Engineer: A glutamate stands out on one helix of this site, where the starting nanobody's CDR1 meets it. The target is the dimerisation and phosphoacceptor domain-containing protein of a bacterial signal transduction histidine kinase.

Target sequence: MARSFSVEDLLARRPMDESPERHALFHRLNNQLGIILAHAELLEAKVPDAMNRARAGQIVASALEAMTTAKEIRRATDSPAQSQ

Starting nanobody: QVQLQESGGGLVQAGGSLRLSCAASGSFLRYLPRGWYRQAPGKEREFVATIDFGGDAYYADSVKGRFTISRDNAKNTVYLQMNSLKPEDTAVYYCAVSLSGDLYDVSSIDYWGQGTQVTVSS

The two are predicted to dock like this:
């Protein structure tokens, strides 16, 4: 099926899916958080100073929480009837 | 200690299938894109496929529709299912990780596996 979509068509939000722009933004955010997590875990493993190791551990914990929050935001924006 | 270990290579007839695995020993690697490159004799390494942390896959044009990349984050392992193999798929296949997340530029790759040979006979 050869069909082209304009940006206006995608933003009009046919009653099936999240917009391609919003999907791409969530995908990019998850990848960025993954990079942050990987480097923070690497720092935690390599840093000998206990204080800086704890700071790296806090970054890991906070980035994991951010990923959970991003999933919740995505889920909430996909279905307006679920806002409670 | 970070290591990438490929397995699953071998000899197969044209039209056949193989499944490659790439297990990683560094836990932080599970958050990064992981990919496959290949190198035929006398040629440079070329991109084959990558899978992002979110599970989205990207392929070289020469393998689209025939190869499928997937990941199991609990095992820190990425797979490459290779179907409809052709003699031109003969190469050493390498698992790759980039700390910047860029797997399309070979100079950005920070960790390579040792490679697994795939040989496709006619």
């Amino acid at each position: 099926m050869a069909r082209s979509f304009s940006v206006e068509d995608l933003l009009a939000r046919r009653p099936m899916d999240e917009s391609p722009e919003r999907h791409a933004l969530f995908h990019r955010l998850n990848n960025q958080l993954g990079i942050i997590l990987a480097h923070a875990e690497l720092l935690e493993a390599k840093v000998p100073d206990a204080m800086n190791r704890a700071r790296a551990g806090q970054i890991v914990a906070s980035a994991l929480e951010a990923m959970t929050t991003a999933k919740e935001i995505r889920r909430a924006t996909d279905s307006p009837a679920q806002s409670q | 200690q970070v290591q990438l270990q490929e397995s699953g290579g071998g000899l197969v007839q044209a039209g056949g299938s193989l499944r490659l695995s790439c297990a990683a020993s560094g836990s932080f690697l599970r958050y990064l894109p992981r990919g496959w490159y290949r190198q035929a004799p006398g040629k440079e390494r070329e991109f084959v496929a990558t899978i992002d942390f979110g599970g989205d896959a990207y392929y070289a044009d020469s393998v689209k529709g025939r190869f499928t990349i997937s990941r199991d984050n609990a095992k820190n392992t990425v797979y490459l299912q290779m179907n409809s193999l052709k003699p031109e798929d003969t190469a050493v296949y390498y698992c790759a990780v980039s700390l910047s997340g860029d797997l399309y530029d070979v100079s950005s790759i920070d960790y390579w596996g040792q490679g697994t040979q795939v040989t496709v006979s006619s």

Analyst: That is the target's Glu41, numbering each chain sequentially rather than by an antibody scheme. All structures and binding effects here are computed, not measured. Each variant changes the nanobody and is compared with the running best.

Engineer: Can I order Asp52Leu, Phe53Leu and Asp56Thr without losing binding?

Analyst: No, predicted binding drops. Both CDR2 aspartates hydrogen-bond to the target's His27, and Phe53 rests on its Met67. The variant has no reliable pose, so the cost cannot be apportioned.

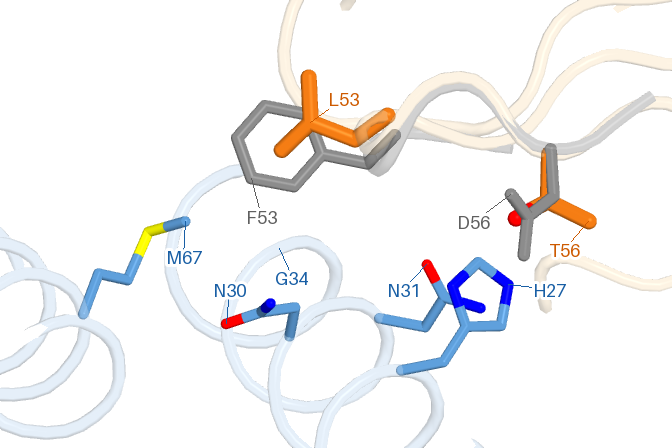
Phe53Leu and Asp56Thr laid onto the earlier pose near the target's His27 and Met67, with old side chains gray, new ones orange and target residues blue. The close-ups each come from a single predicted structure, whose polar contacts are dashed; the text follows the consensus of the predictions, so the two can differ.

Engineer: Is Ser27Ala with Phe28Arg an improvement?

Analyst: No, a predicted regression, with no dependable pose. Alanine lacks Ser27's hydroxyl for bonding to the target's Glu41, and arginine plausibly suits the nonpolar Ala38 and Leu42 less than phenylalanine does.

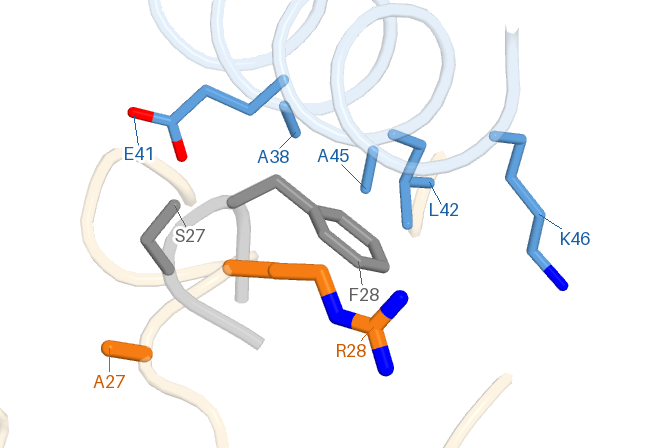
Phe28Arg and Ser27Ala beside the target's Ala38, Glu41 and Leu42.

Engineer: With Phe28Tyr, Leu32Tyr and Asp56Ser, would binding suffer?

Analyst: Yes, it is expected to, and the pose is uncertain. Leu32 sits against the target's Ile35 and Ala38, where tyrosine may be too bulky, but the other changes cloud that reading.

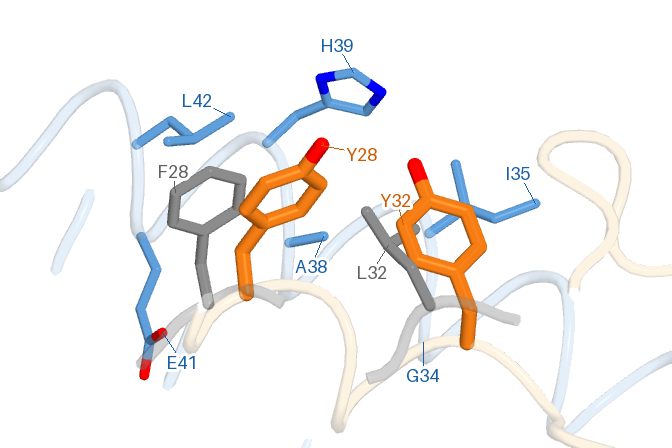
Leu32Tyr and Phe28Tyr near the target's Ile35, Ala38 and Leu42.

Engineer: Are Phe28Met and Asp56His safe to order?

Analyst: No, modelled binding falls, without a trustworthy pose. A flexible chain replaces the ring on the target's Leu42, and the carboxylate facing His27 disappears. Either could matter.

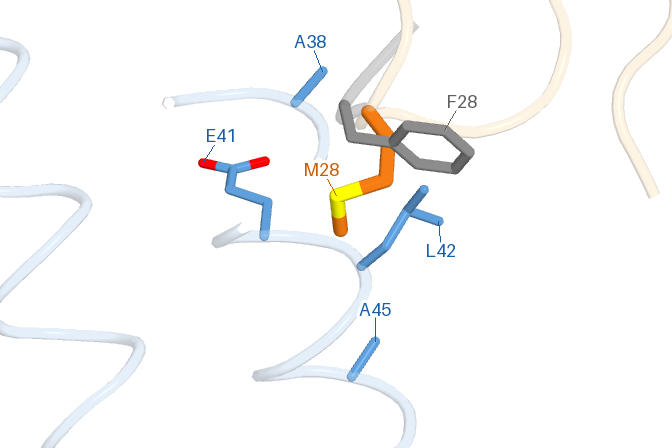
Phe28Met beside the target's Ala38 and Leu42.

Engineer: Do Tyr31Leu, Asp52Thr and Asp56His improve things?

Analyst: No, the prediction is worse, and no pose is convincing. Tyr31 covers the target's Gly34, Leu37 and Ala38 and hydrogen-bonds to Glu41, a bond leucine's side chain cannot make. Both aspartates at His27 also go.

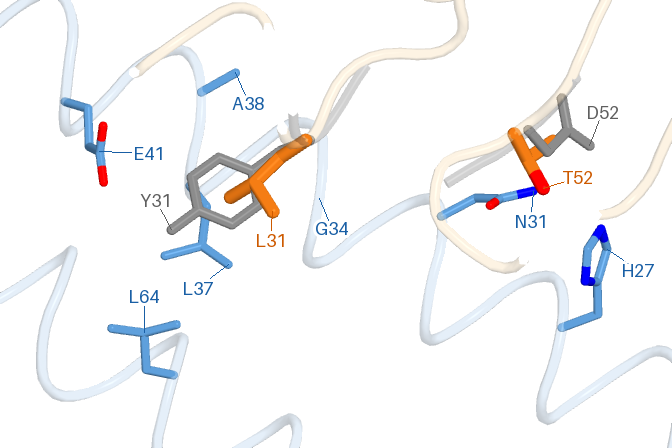
Tyr31Leu and Asp52Thr laid onto the earlier pose near the target's His27, Leu37 and Glu41.

Engineer: Would Asp52Phe with Tyr104Gly hurt binding?

Analyst: No, predicted binding improves, making this the running best. The pose shifts, and Phe52 trades a hydrogen bond for packing against the target's His27 and Asn31. In CDR3, Tyr104 has no stable contact, whereas Gly104 grazes the target's Ser4 and Phe5. Both the added ring and the reduced bulk may help.

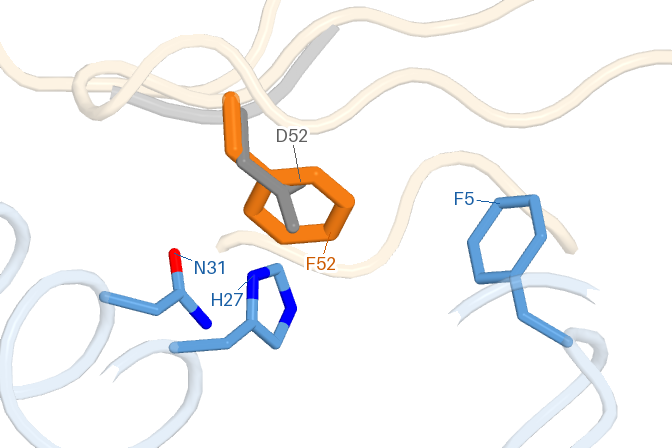
Asp52Phe near the target's Phe5, His27 and Asn31, with the old binder laid onto the new pose.

Engineer: Can I order Phe28Arg with Leu103Tyr?

Analyst: Expect a large loss of binding, and no clear pose. Arginine again puts charge where a ring meets the target's Ala38 and Leu42, while tyrosine enlarges a residue that only brushes Phe5.

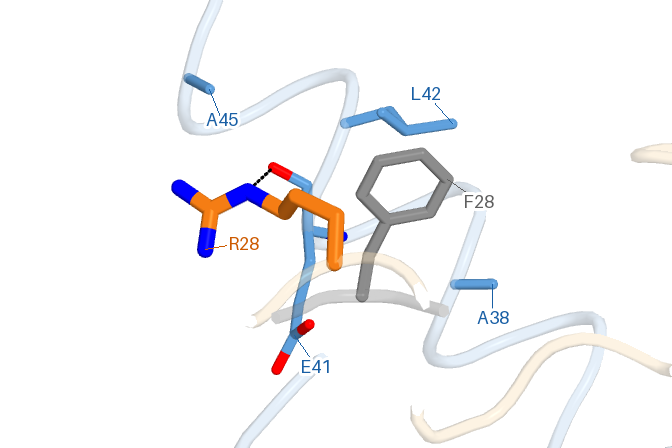
Phe28Arg beside the target's Ala38 and Leu42.

Engineer: Is Tyr31Trp with Tyr58Phe a step forward?

Analyst: Yes, a predicted improvement, and both carry forward. Trp31 keeps the hydrogen bond to the target's Glu41, and its broader ring reaches Leu64. Phe58 retains tyrosine's contacts with the target's Phe5, Asp9, Leu10 and His27. The binder's Gly55 gains a backbone bond to Arg13 and Asp105 meets Ala2, though Ser27 releases Glu41.

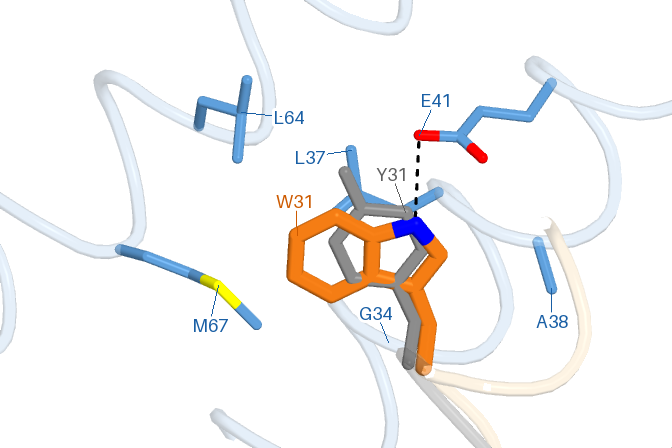
Tyr31Trp among the target's Leu37, Glu41 and Leu64.

Engineer: Would binding suffer with Phe53Leu, Gly101Ser and Leu103Ile?

Analyst: Yes, by the prediction. Leu53 still meets the target's Met67, but Ser101 no longer brushes Asn31 and Ile103 leaves Phe5. The binder's Lys64 also loses a salt bridge to Asp9, and Gly55 its bond to Arg13.

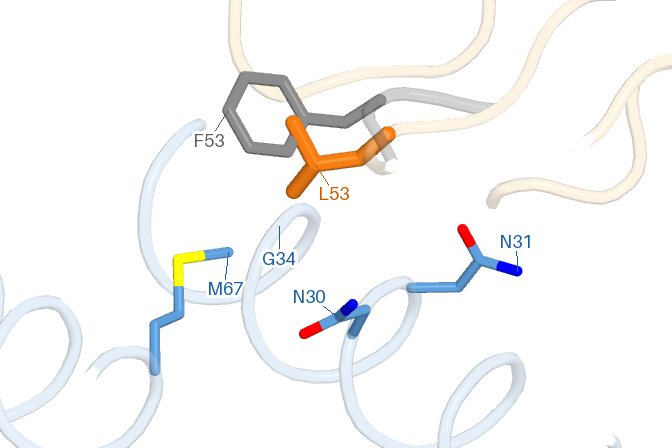
Phe53Leu near the target's Asn30 and Met67.

Engineer: Could I safely order Arg30Val and Leu99Pro?

Analyst: No, computed binding drops sharply, with no credible pose. Valine cannot replace Arg30's salt bridge to the target's Glu41, and proline may distort the CDR3 backbone beside His39.

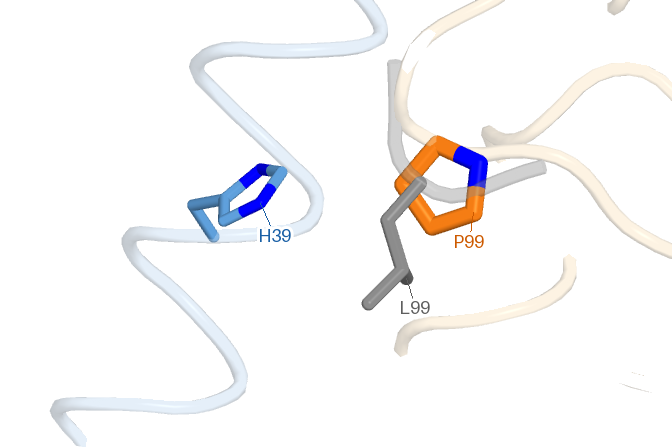
Leu99Pro laid onto the earlier pose beside the target's His39.

Engineer: Does Tyr59Asn with Asp105Arg improve binding?

Analyst: No, it is predicted to be about the same, so the running best stays. Tyr59's faint contact with the target's Asp9 and Asp105's packing on Ala2 both vanish, suggesting neither is essential.

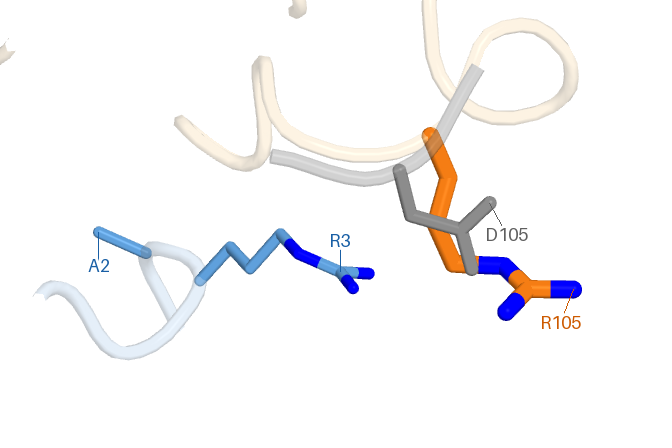
Asp105Arg near the target's Ala2 and Arg3.

Engineer: Would Phe58Gly and Gly101Arg cost binding?

Analyst: Yes, modelled binding suffers. Gly58 gives up the ring's contacts with the target's Phe5, Asp9, Leu10 and His27, while Arg101 merely skims Ile35. The lost packing is the likelier cause.

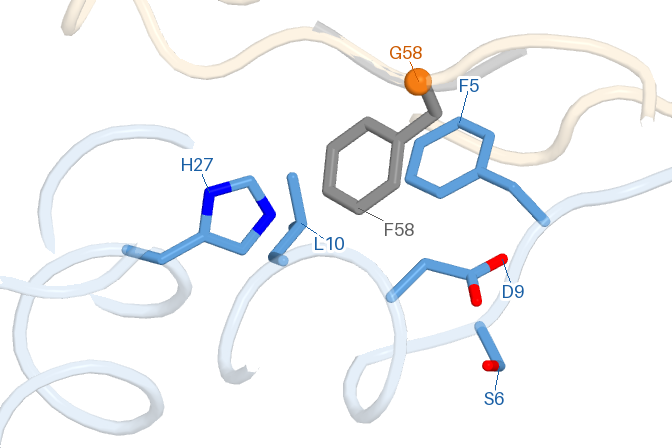
Phe58Gly near the target's Phe5, Asp9, Leu10 and His27.

Engineer: Can I order Arg30Tyr with Gly104Tyr and keep binding?

Analyst: No, a steep drop is predicted, and the pose is unresolved. Tyrosine lacks the charge for the target's Glu41. In the running best, Gly104 bonds backbone to backbone with the target's Arg3, an approach a ring might obstruct.

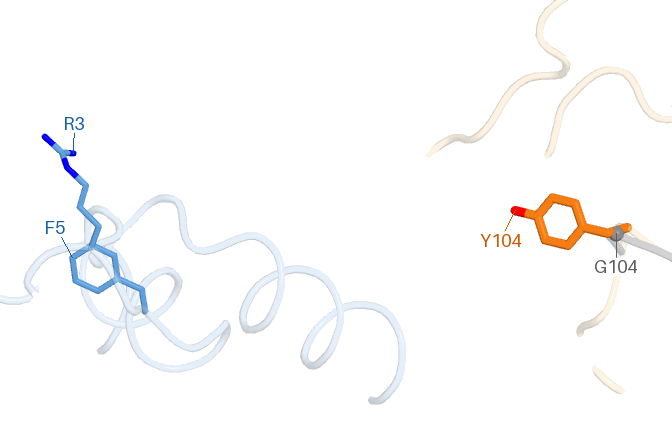
Gly104Tyr beside the target's Arg3 and Phe5.

Engineer: Are Trp31Tyr, Phe58Tyr and Gly104Val an improvement?

Analyst: No, a computed regression. Tyr31 misses the target's Leu64, Tyr58 keeps only His27, and Val104 loses the Arg3 bond. The binder's Ser27 and Phe28 gain bonds to Glu41, apparently too little to compensate.

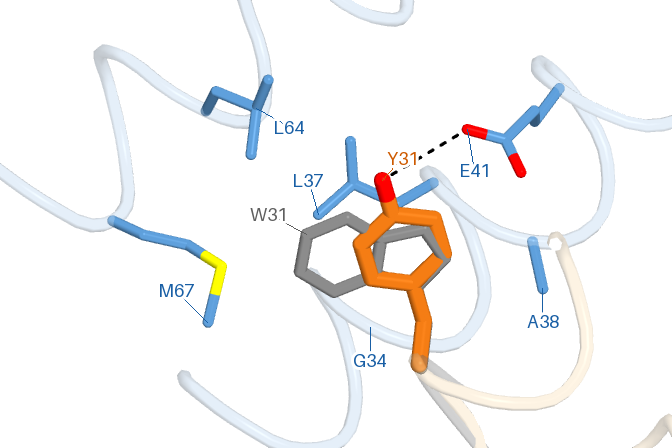
Trp31Tyr among the target's Leu37, Glu41 and Leu64.

Engineer: Would binding suffer from Gly104Val with Asp105Ser?

Analyst: Yes, it is expected to. Val104 exchanges the bond to the target's Arg3 for a glancing contact with Ala2, and Ser105 makes no lasting contact. Since Asp105 seems dispensable, losing glycine is the stronger suspect.

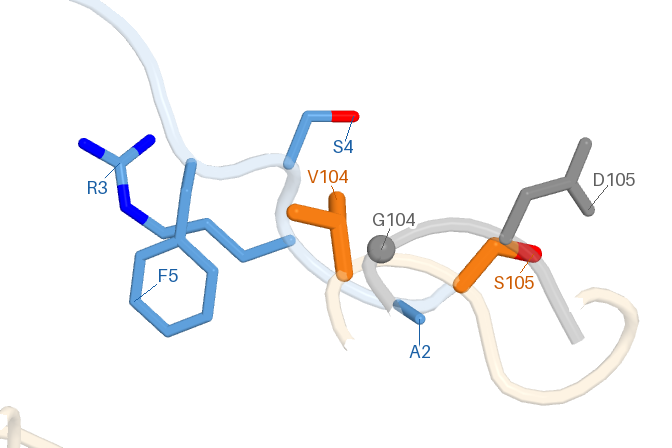
Gly104Val and Asp105Ser along the target's Ala2 to Phe5.

Engineer: Can I order Phe28Tyr, Ala57Leu and Leu103Val without worry?

Analyst: Yes, predicted binding improves, giving a new running best. Tyr28 keeps the target's Ala38 and Leu42, while Leu57 and Val103 turn light touches into packing on Arg13 and Phe5 respectively. That added packing may outweigh losing the binder's Gly55 bond and Lys64 salt bridge, though no change is isolated.

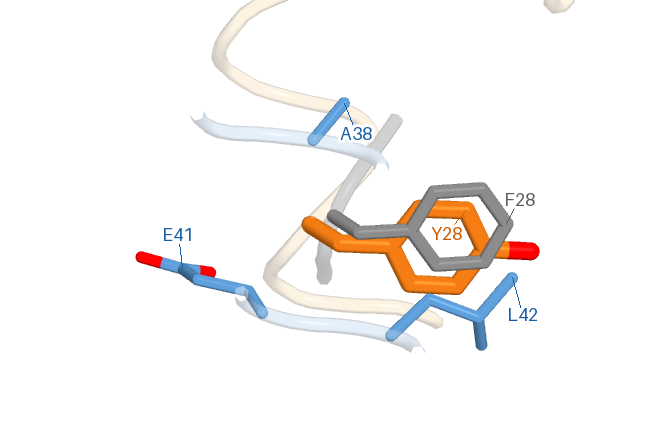
Phe28Tyr beside the target's Ala38, Glu41 and Leu42.

Engineer: Do Tyr28Trp, Gly101Leu and Asp102Arg improve on it?

Analyst: No, the prediction worsens. Trp28 loses the target's Ala38, and Arg102 leaves Arg3. Leu101 gains packing on Asn31, Gln32 and Ile35, but the pose shifts and the binder's Phe47, Thr50 and Phe52 all release Phe5, probably a poor trade.

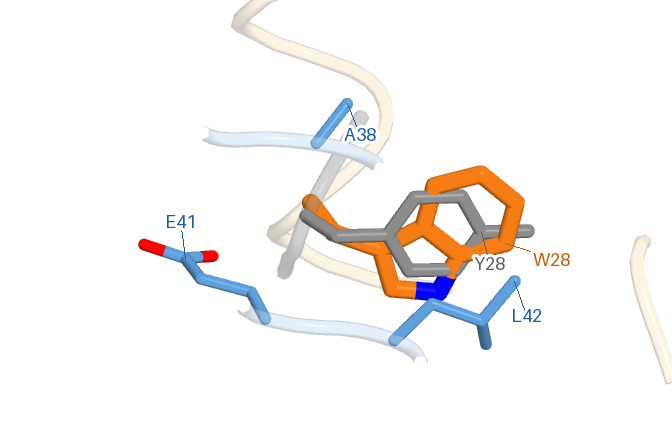
Tyr28Trp beside the target's Ala38 and Leu42.

Engineer: Would Tyr28Ile with Leu99Trp hurt?

Analyst: Yes, predicted binding suffers badly. Yet Ile28 meets the target's Ala38, Glu41 and Leu42, and Trp99 keeps the backbone bond to His39 while adding packing. The contacts do not explain this loss.

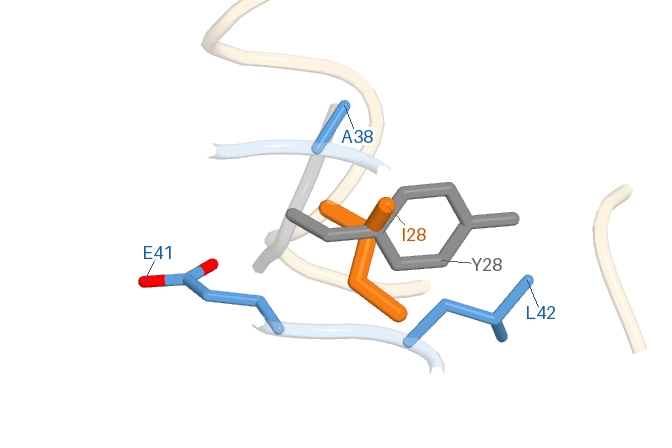
Tyr28Ile beside the target's Ala38, Glu41 and Leu42.

Engineer: Which design is best overall?

Analyst: The one carrying Phe28Tyr, Tyr31Trp, Asp52Phe, Ala57Leu, Tyr58Phe, Leu103Val and Tyr104Gly. It is predicted to bind far better than the start, with moderate confidence in its interface.

Final sequence: QVQLQESGGGLVQAGGSLRLSCAASGSYLRWLPRGWYRQAPGKEREFVATIFFGGDLFYADSVKGRFTISRDNAKNTVYLQMNSLKPEDTAVYYCAVSLSGDVGDVSSIDYWGQGTQVTVSS

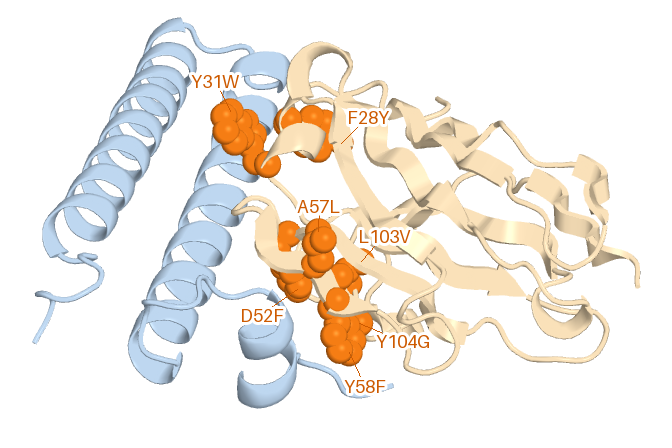
The final complex, with the target pale blue, the binder pale orange and side chains that differ from the start as orange spheres.

Engineer: So what does this target want?

Analyst: Along the Glu41 helix, the predictions favor a positive Arg30 for the salt bridge and a broad, hydrogen-bonding Trp31 reaching the target's Leu64 and Met67. They favor phenylalanine or tyrosine at binder position 28 over the target's Ala38 and Leu42, with Leu32 against Ile35 and Leu99's backbone bonded to His39.

Around the target's Phe5, they favor close packing from the binder's Phe47, Thr50, Phe52, Phe58 and Val103, with glycine at 104. Nearby, the binder's Asp56 bonds to His23 and His27, Leu57 rests on Arg13, and Phe53 covers Met67.

They disfavor charge at binder position 28, replacing Arg30, Asp56 or Leu99, stripping the ring from 58, and enlarging either glycine at 101 or 104. These changes all come in combinations, so each preference remains an inference.